The target is a polyketide cyclase from Chloroflexota, or possibly one domain of it: MPQAQASIVIARDPDRIFAITNDIARWPELFKEYRGARVLSFERDGRFARIEFELTNEEGETWQSWRILDYAKREAIAQRGNPKFPFFYMHLTWTYQPVDGGVLMTWIQDFEMDPKAPVSNEQVLKRMTNHMQSNQEHFKAILEAMPETAL

The starting design is a helical minibinder of 85 residues: MERKFTDEEIEELYELLKEIDENEENRVELKKKFRKRLEEIEKEFTEEDEEELDIVKFFLNMLDFDMPLAEILEEAFADFFKRRR

A model of the two together, with the target as the first chain:
Amino acid sequence: MPQAQASIVIARDPDRIFAITNDIARWPELFKEYRGARVLSFERDGRFARIEFELTNEEGETWQSWRILDYAKREAIAQRGNPKFPFFYMHLTWTYQPVDGGVLMTWIQDFEMDPKAPVSNEQVLKRMTNHMQSNQEHFKAILEAMPETAL
Amino acid sequence: MERKFTDEEIEELYELLKEIDENEENRVELKKKFRKRLEEIEKEFTEEDEEELDIVKFFLNMLDFDMPLAEILEEAFADFFKRRR
């Protein structure tokens, strides 16, 4: 089963990083490609929360997505919805492990390419991994530059 | 009668993808140009051109993913278009 994985250490408090990176409304500050992000609902039942939200890309197109947070494990899961093609499925997991010097943030993407796609799993895996690493370096730079009061 | 992407169409689309990957400042405008051109070509296909329509869908959906498309597509396009009927 194809799986892309990338990790980076962010020199900040694990709980603060878990909170800010999953604060959907702040995603335009963290991701360059999102022009807007709007929380549609936030429902927490103790350990778990479900977030329904809307993202707007650079071109002004919007779509809805969801994310589930596990506050005990410091994990977030999501799934790529419509349109799925060229992916048969894409499931995302973010984990946050306390380590010496901060938090190890790991992004895991489980996927398979639709058989009709003109690319193989291996071609996408390599590129997806490189792209995840680049985005994580961007996150690290932004988050480590923020004053503690902004976290 | 089946309609295929022409070599000229493939080269044009590929060059636009390279510009999108390399030009962050104009990326939004370049993506719109790529989408418009691809949709113009799509109008020449019918439901009988299933493989070409799948390729159109692939390109349109991949524009929404944050990945370098030109490098992926260069490898896939060369193999895909060379090996087709």

The site has an acidic edge at target Glu58, Glu59 and Glu61, which faces binder helix 2. Helix 3 lies along the target loops containing Phe85 to Phe87 and Lys116 to Val119, while the following binder loop and helix 4 meet the target helix bearing Arg127 and His131. All structures and outcomes here are computed, with a predicted interface score deciding each comparison in place of an assay. Each trial modifies the working design, the best binder so far, and is judged against it.

## Trial 1: position 64

Serine goes in place of binder Asp64, which sits close to target Glu59 and Glu61. The variant is predicted to bind better and becomes the working design. Ser64 only grazes target Asn57 and Glu61, so the gain probably comes from taking a negative charge away from the acidic edge.

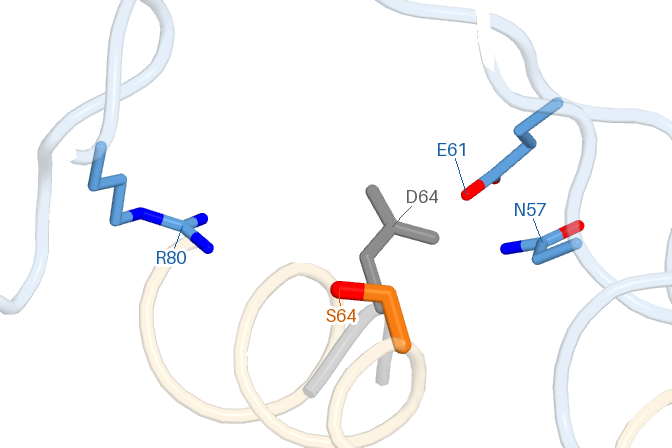
Serine in place of Asp64 near target Asn57, Glu61 and Arg80, with the old side chain gray, the new one orange and target residues blue. Throughout, dashed lines are the polar contacts of just the one model drawn; the text goes by what most predictions agree on, which may be fewer bonds.

## Trial 2: positions 54 and 66

Isoleucine replaces Asp54, which rests on target Lys116, and glycine replaces Asp66, which lies near target Glu58 and makes a backbone hydrogen bond to His131. The pair is superior by the score, and both are kept. Ile54 still meets Lys116, while Gly66 has little contact with His131. Less charge repulsion or a more flexible loop may help, but the two substitutions cannot be separated.

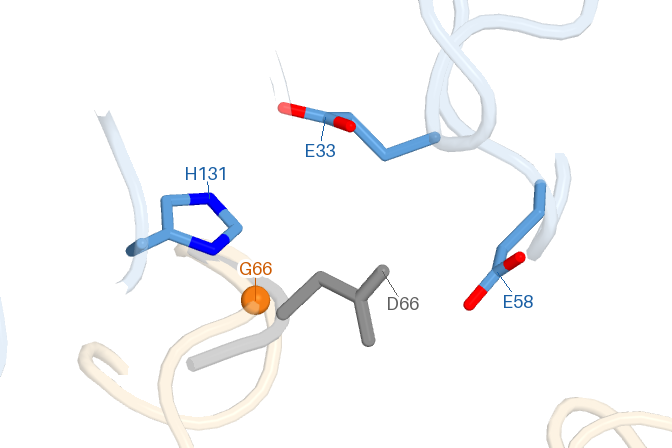
Glycine in place of Asp66, with target Glu33, Glu58 and His131.

## Trial 3: positions 58 and 66

Arginine takes the place of Phe58, which nestles against target Phe85, Pro86, Pro118 and Val119, and serine that of Gly66, beside target His131. Predicted binding is far worse, and the binder cannot be placed reliably. A charge in that nonpolar patch is a plausible cause, though the serine may contribute.

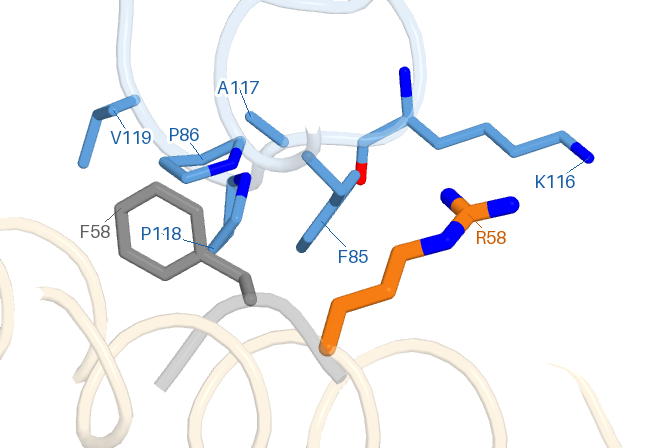
Arginine in place of Phe58, with target Phe85, Pro86, Pro118 and Val119.

## Trial 4: positions 54 and 75

Glutamate replaces Ile54, which leans on target Lys116, and histidine replaces Glu75, a salt bridge partner of target Arg127. Together they are predicted to destabilize the complex greatly. No trustworthy pose emerges, so contacts cannot tell us which substitution is responsible.

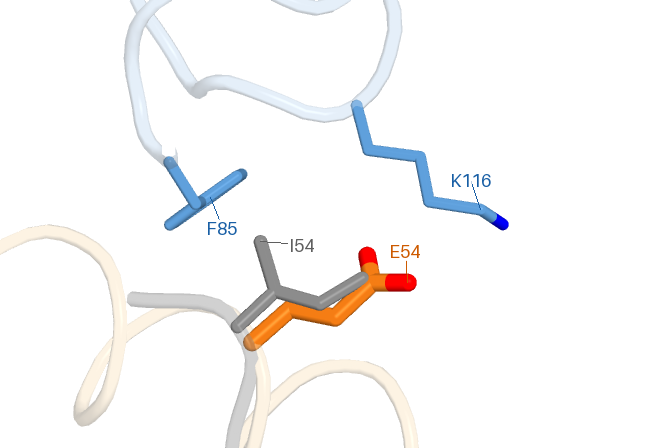
Glutamate in place of Ile54, overlaid on the earlier pose, with target Phe85 and Lys116.

## Trial 5: positions 64 and 66

Histidine goes in place of Ser64, now hydrogen bonded to target Glu61, and serine in place of Gly66, which brushes target His131. This variant is inferior by the score. Yet His64 hydrogen bonds to target Asn57 and Glu61, and the Ser66 backbone to His131. The contacts do not explain the loss; perhaps this turn out of helix 3 prefers smaller residues.

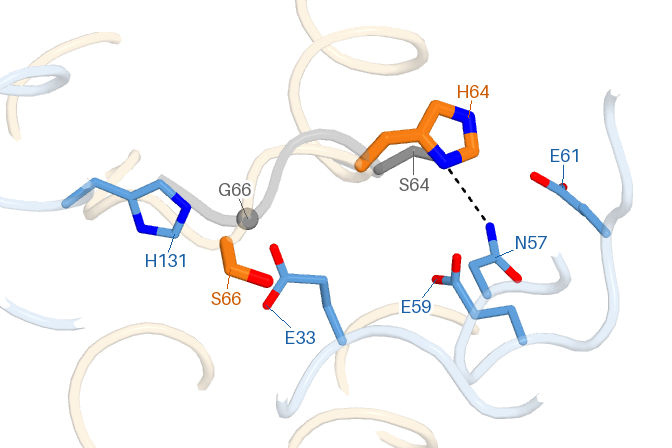
Histidine in place of Ser64 and serine in place of Gly66, with target Asn57, Glu61 and His131.

## Trial 6: positions 42 and 72

Glycine replaces Glu42, which has no consistent target contact, and tyrosine replaces Ile72, which lies against target Arg127. The result is predicted to bind far worse, and its placement is uncertain. Glycine could weaken helix 2, or the tyrosine hydroxyl could be hard to accommodate at the interface.

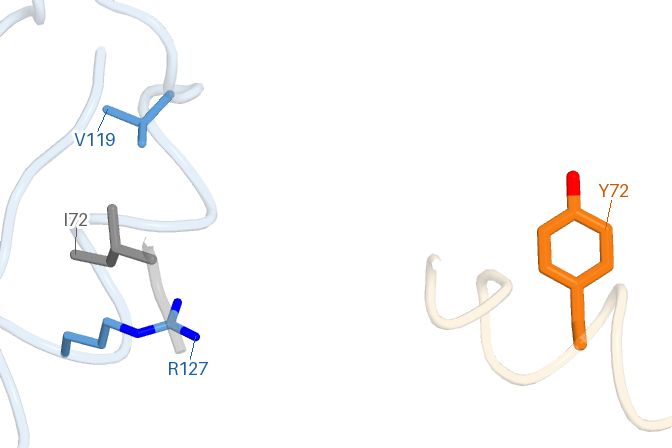
Tyrosine in place of Ile72, overlaid on the earlier pose, with target Val119 and Arg127.

## Trial 7: positions 31 and 65

Glutamate takes the place of Lys31, which forms a salt bridge with target Glu58 and touches Glu59, and tyrosine that of Phe65, which rests on target Phe87. By the score, the pair is far inferior. Tyr65 packs against target Arg80, Phe87 and Met90, but Glu31 puts a like charge beside Glu59, a likely penalty. Binder Glu24 also loses its salt bridge to target Lys32, and binder Met67 its contact with target His131.

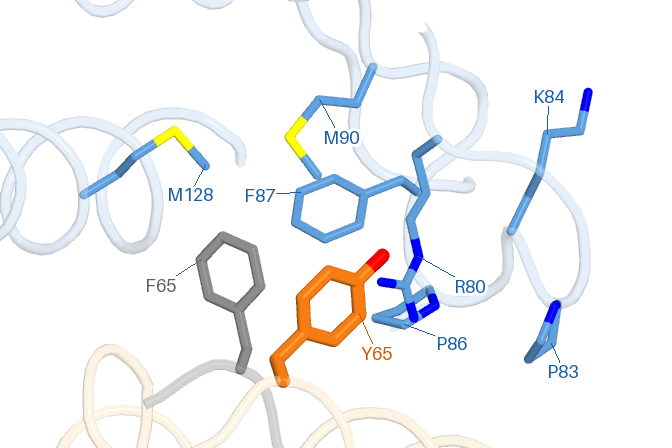
Tyrosine in place of Phe65, with target Arg80, Pro83, Phe87 and Met90.

## Trial 8: positions 35 and 54

Lysine replaces Arg35, which pairs with target Glu59 and Glu61, and glutamine replaces Ile54, next to target Lys116. The predicted complex is greatly destabilized, with no dependable pose. Lysine keeps the charge but may not span the carboxylates as arginine does, and position 54 may prefer a nonpolar side chain.

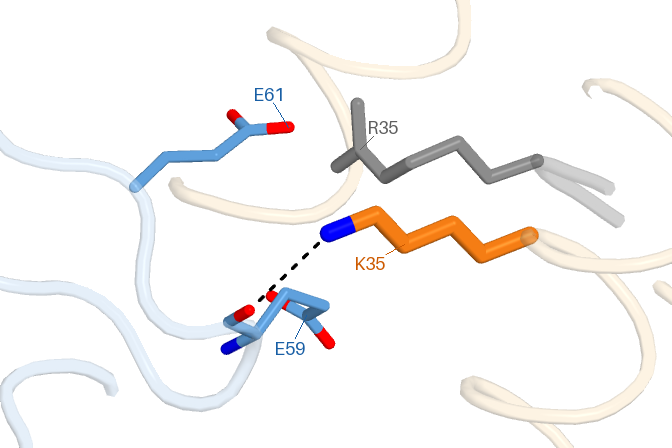
Lysine in place of Arg35, with target Glu59 and Glu61.

## Trial 9: positions 72 and 75

Phenylalanine goes in place of Ile72 and tyrosine in place of Glu75. Both old residues meet target Arg127, the first by packing and the second by a salt bridge. The variant is predicted to bind far better, and both substitutions enter the working design.

Phe72 covers target Val119, Val124 and Arg127, while Tyr75 lies against Val119, Gln123 and Arg127 and hydrogen bonds to that arginine. Further off, binder Asn61 and Phe65 gain contact with target Pro83, and the Ser64 backbone bonds to target Arg80, although Phe58 leaves target Phe85. The rings probably fill this partly nonpolar surface more completely, but the credit belongs to the pair.

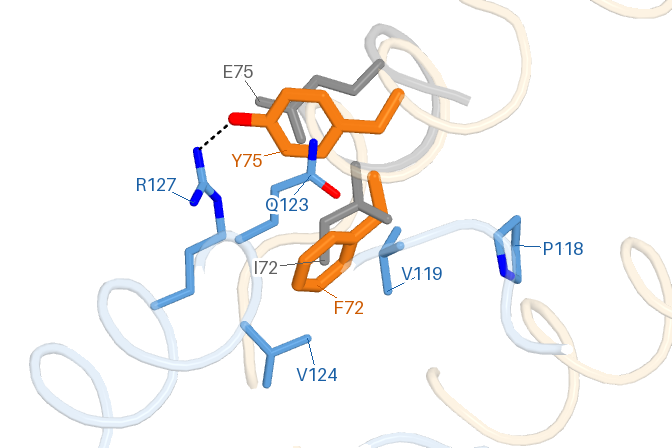
Phenylalanine in place of Ile72 and tyrosine in place of Glu75, with target Val119, Gln123, Val124 and Arg127.

## Trial 10: positions 31 and 57

Asparagine replaces Lys31, the partner of target Glu58 and Glu59, and phenylalanine replaces Lys57, which lies on target Phe85. The score ranks this far inferior. Asn31 hydrogen bonds to Glu59 and Phe57 stays on Phe85, but the Glu58 salt bridge is gone, as are the hydrogen bonds from binder Asn61 and Ser64 to target Phe85 and Arg80. Losing positive charge at the acidic edge is probably part of the cost.

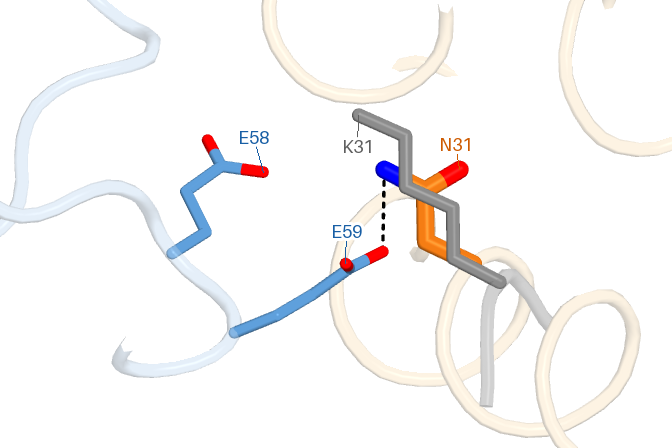
Asparagine in place of Lys31, with target Glu58 and Glu59.

## Trial 11: positions 67 and 72

Asparagine takes the place of Met67, which reaches target Val124, Arg127, Met128 and His131, and threonine that of Phe72, on target Val119, Val124 and Arg127. Binding is predicted to be far worse, and the binder shifts. Asn67 merely skims target Arg80 and Phe87, Thr72 retains only Arg127, and binder Phe65 moves from Arg80 and Phe87 to target Trp63. The large nonpolar side chains together seem to anchor this end.

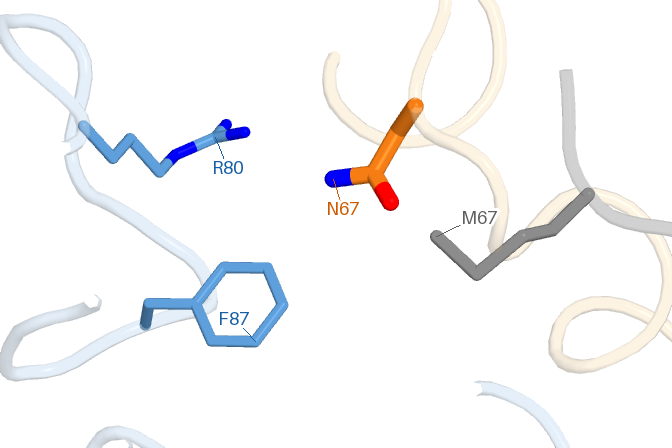
Asparagine in place of Met67, with the old binder overlaid on the new pose beside target Arg80 and Phe87.

## Trial 12: position 76

Isoleucine replaces Ala76, which touches target Pro118. Predicted binding is essentially unchanged, so alanine stays. Ile76 also reaches target Val119, and Phe72 gains target Gln123, but Tyr75 loses target Arg127 and Met67 loses target Val124. The gains and losses appear to cancel.

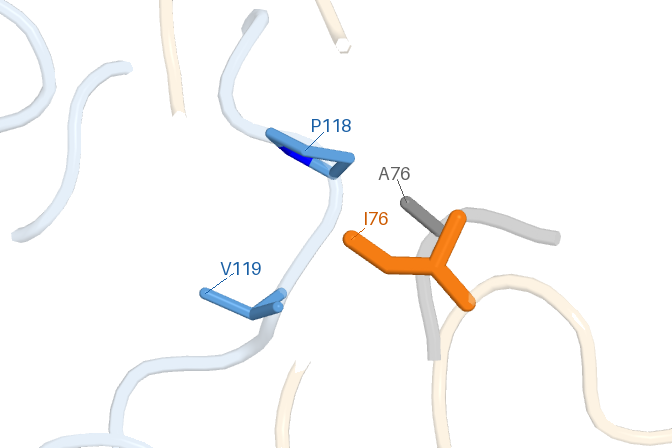
Isoleucine in place of Ala76, with target Pro118 and Val119.

## Trial 13: positions 57 and 63

Alanine goes in place of Lys57, on target Phe85, and asparagine in place of Leu63, at the fringe of target Glu59. The substitutions are predicted to destabilize the complex severely. Both new residues keep those neighbors, but binder Ser64 and Gly66 lose backbone hydrogen bonds to the target, and Phe65 leaves target Pro83. Alanine may cover Phe85 less well, or leucine may support the binder's own fold.

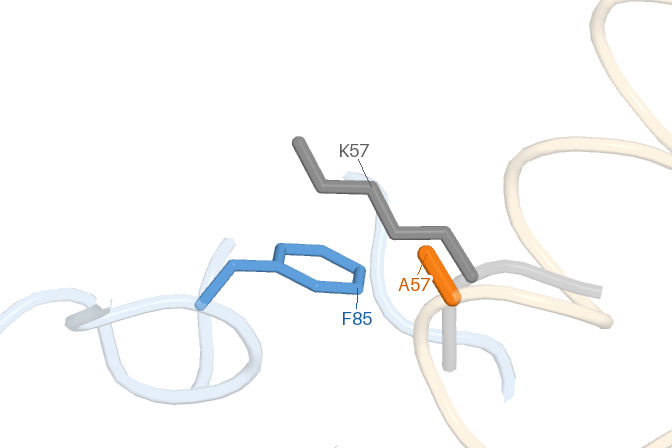
Alanine in place of Lys57, with target Phe85.

## Trial 14: positions 72 and 75

Leucine replaces Phe72 and glutamate replaces Tyr75, the rings spanning target Val119, Gln123, Val124 and Arg127. This design is predicted to bind worse. Leu72 meets Val119, Gln123 and Arg127 but misses Val124, while Glu75 touches Val119 and Gln123 without bonding to Arg127. Thinner coverage of the target helix is a reasonable explanation.

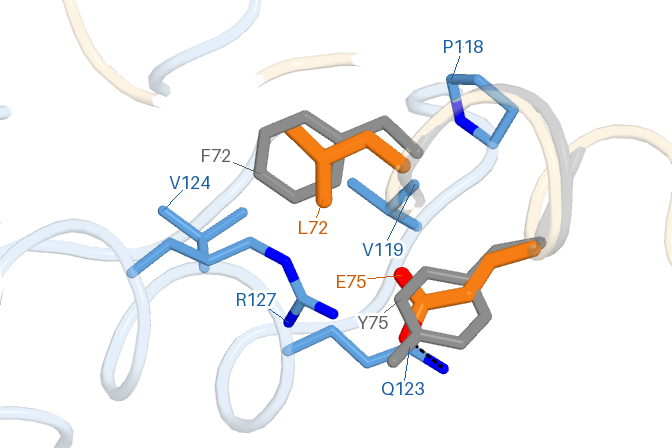
Leucine in place of Phe72 and glutamate in place of Tyr75, with target Val119, Gln123, Val124 and Arg127.

## Trial 15: positions 28 and 58

Isoleucine takes the place of Val28, against target Glu58, and valine that of binder Phe58, against target Pro86, Pro118 and Val119. The variant is far inferior by the score and has no well-defined pose. Valine is probably too short to span the two target loops. That would fit trial 3, although neither trial changes Phe58 alone.

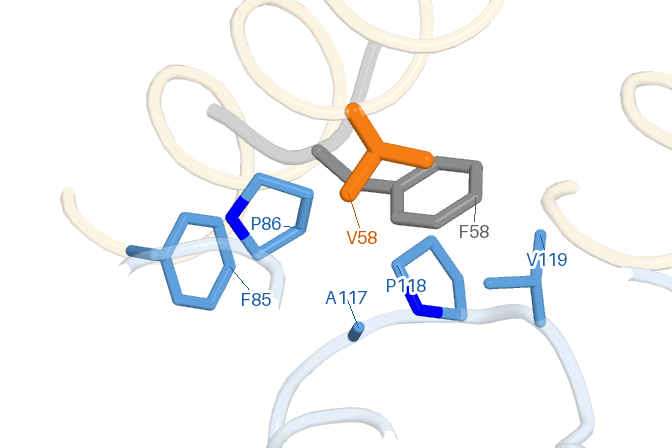
Valine in place of Phe58, with target Phe85, Pro86, Pro118 and Val119.

## Trial 16: position 62

Phenylalanine replaces Met62, which sits on target Pro86. This is predicted to destabilize the complex. The ring keeps Pro86 and adds target Phe87, but binder Asn61 and Phe65 lose target Pro83, and Ser64 loses its bond to target Arg80. A rigid ring may seat helix 3 less well than flexible methionine.

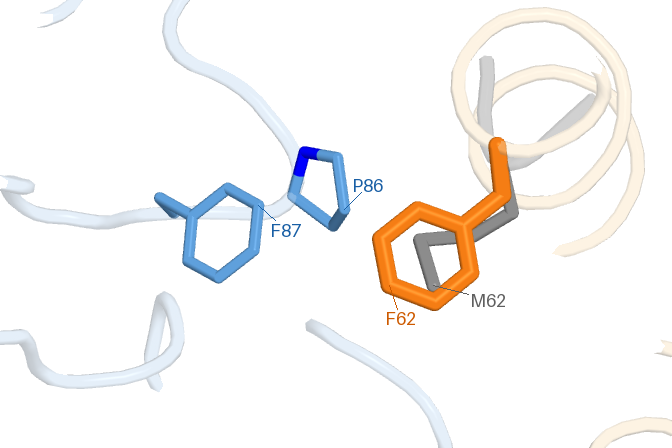
Phenylalanine in place of Met62, with target Pro86 and Phe87.

## Trial 17: positions 32 and 63

Histidine goes in place of binder Lys32, which has no lasting target contact, and phenylalanine in place of Leu63, which just reaches target Glu59. The pair proves inferior by the score. Both new residues only brush Glu59, and the same Pro83 and Arg80 contacts disappear as in trial 16. The local contacts offer no clear cause.

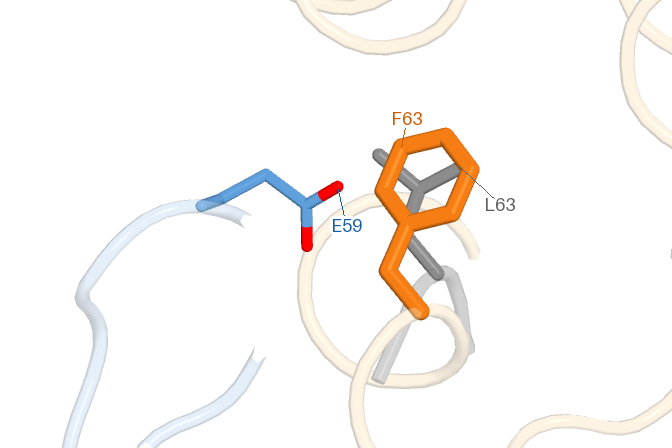
Phenylalanine in place of Leu63, with target Glu59.

## Trial 18: position 35

Leucine replaces Arg35, which forms salt bridges with target Glu59 and Glu61. With this substitution alone, the design is predicted to bind far worse. Leu35 scarcely reaches Glu59, and helix 3 again loses contacts with target Pro83 and Arg80. Charge pairing at the acidic edge probably helps position the wider interface.

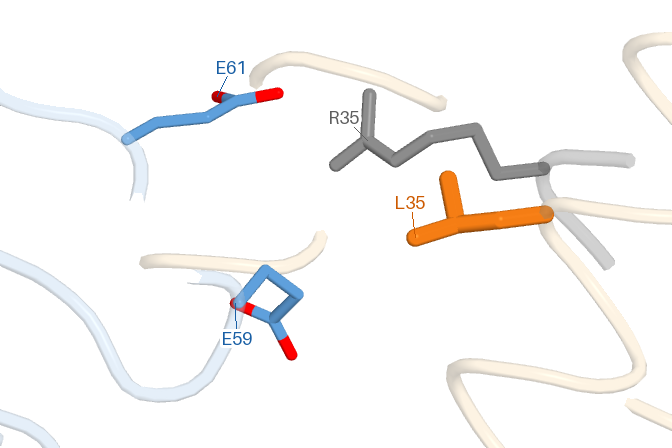
Leucine in place of Arg35, with target Glu59 and Glu61.

## Trial 19: positions 53 and 75

Isoleucine replaces Leu53, which has no regular target partner, and glutamate replaces Tyr75, which contacts target Val119, Gln123 and Arg127. The outcome is far inferior by the score. Ile53 still has no partner, and Glu75 holds only Gln123, by packing and a hydrogen bond. Binder Glu50 gains a salt bridge to target Lys116, evidently too little to compensate. Losing the tyrosine probably matters, though the smaller drop in trial 14 suggests that the accompanying substitution counts too.

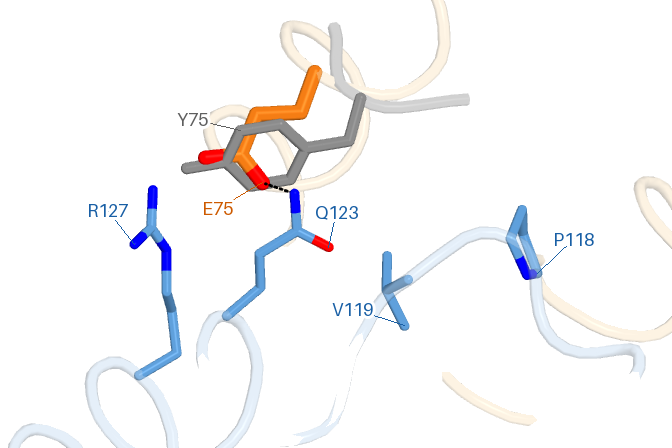
Glutamate in place of Tyr75, with target Pro118, Val119, Gln123 and Arg127.

## The overall best design

The best design is that of trial 9, predicted to bind far better than the start. It carries isoleucine in place of Asp54, serine in place of Asp64, glycine in place of Asp66, phenylalanine in place of Ile72 and tyrosine in place of Glu75.

Its sequence is: MERKFTDEEIEELYELLKEIDENEENRVELKKKFRKRLEEIEKEFTEEDEEELIIVKFFLNMLSFGMPLAEFLEYAFADFFKRRR

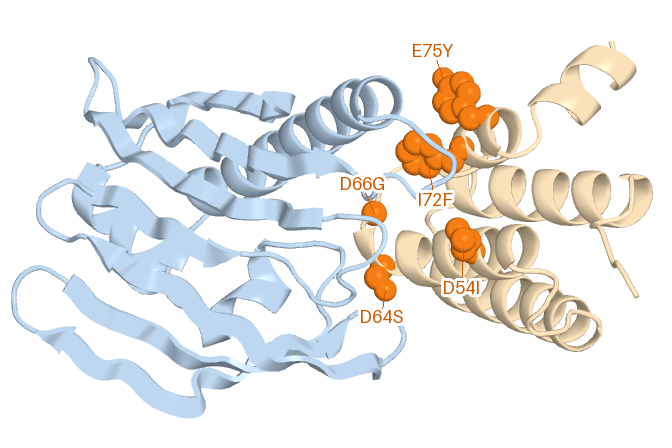
The whole final complex, with the target pale blue, the binder pale orange and side chains that differ from the start as orange spheres.

## What this target wants

At the target's acidic edge, the predictions favor positive charge from binder Arg35 and probably Lys31, with a small neutral residue at position 64. Single substitutions support the choices at 35 and 64, as well as methionine over phenylalanine at 62. The other preferences are inferred from paired changes and modelled contacts.

Across the target loops, the favored binder offers aromatic Phe58 and Phe65, supported by Ile54, Lys57 and the hydrogen bond from Asn61. Along the target helix, it uses Gly66 at the turn, followed by the large side chains of Met67, Phe72 and Tyr75. Extra bulk at position 76 brings no predicted gain.

The predictions argue against acidic residues facing the target glutamates, short or charged residues at binder position 58, and small polar ones at 67 and 72. They also favor keeping helix 3 seated against target Arg80 and Pro83, since several inferior variants gain a local contact while losing these.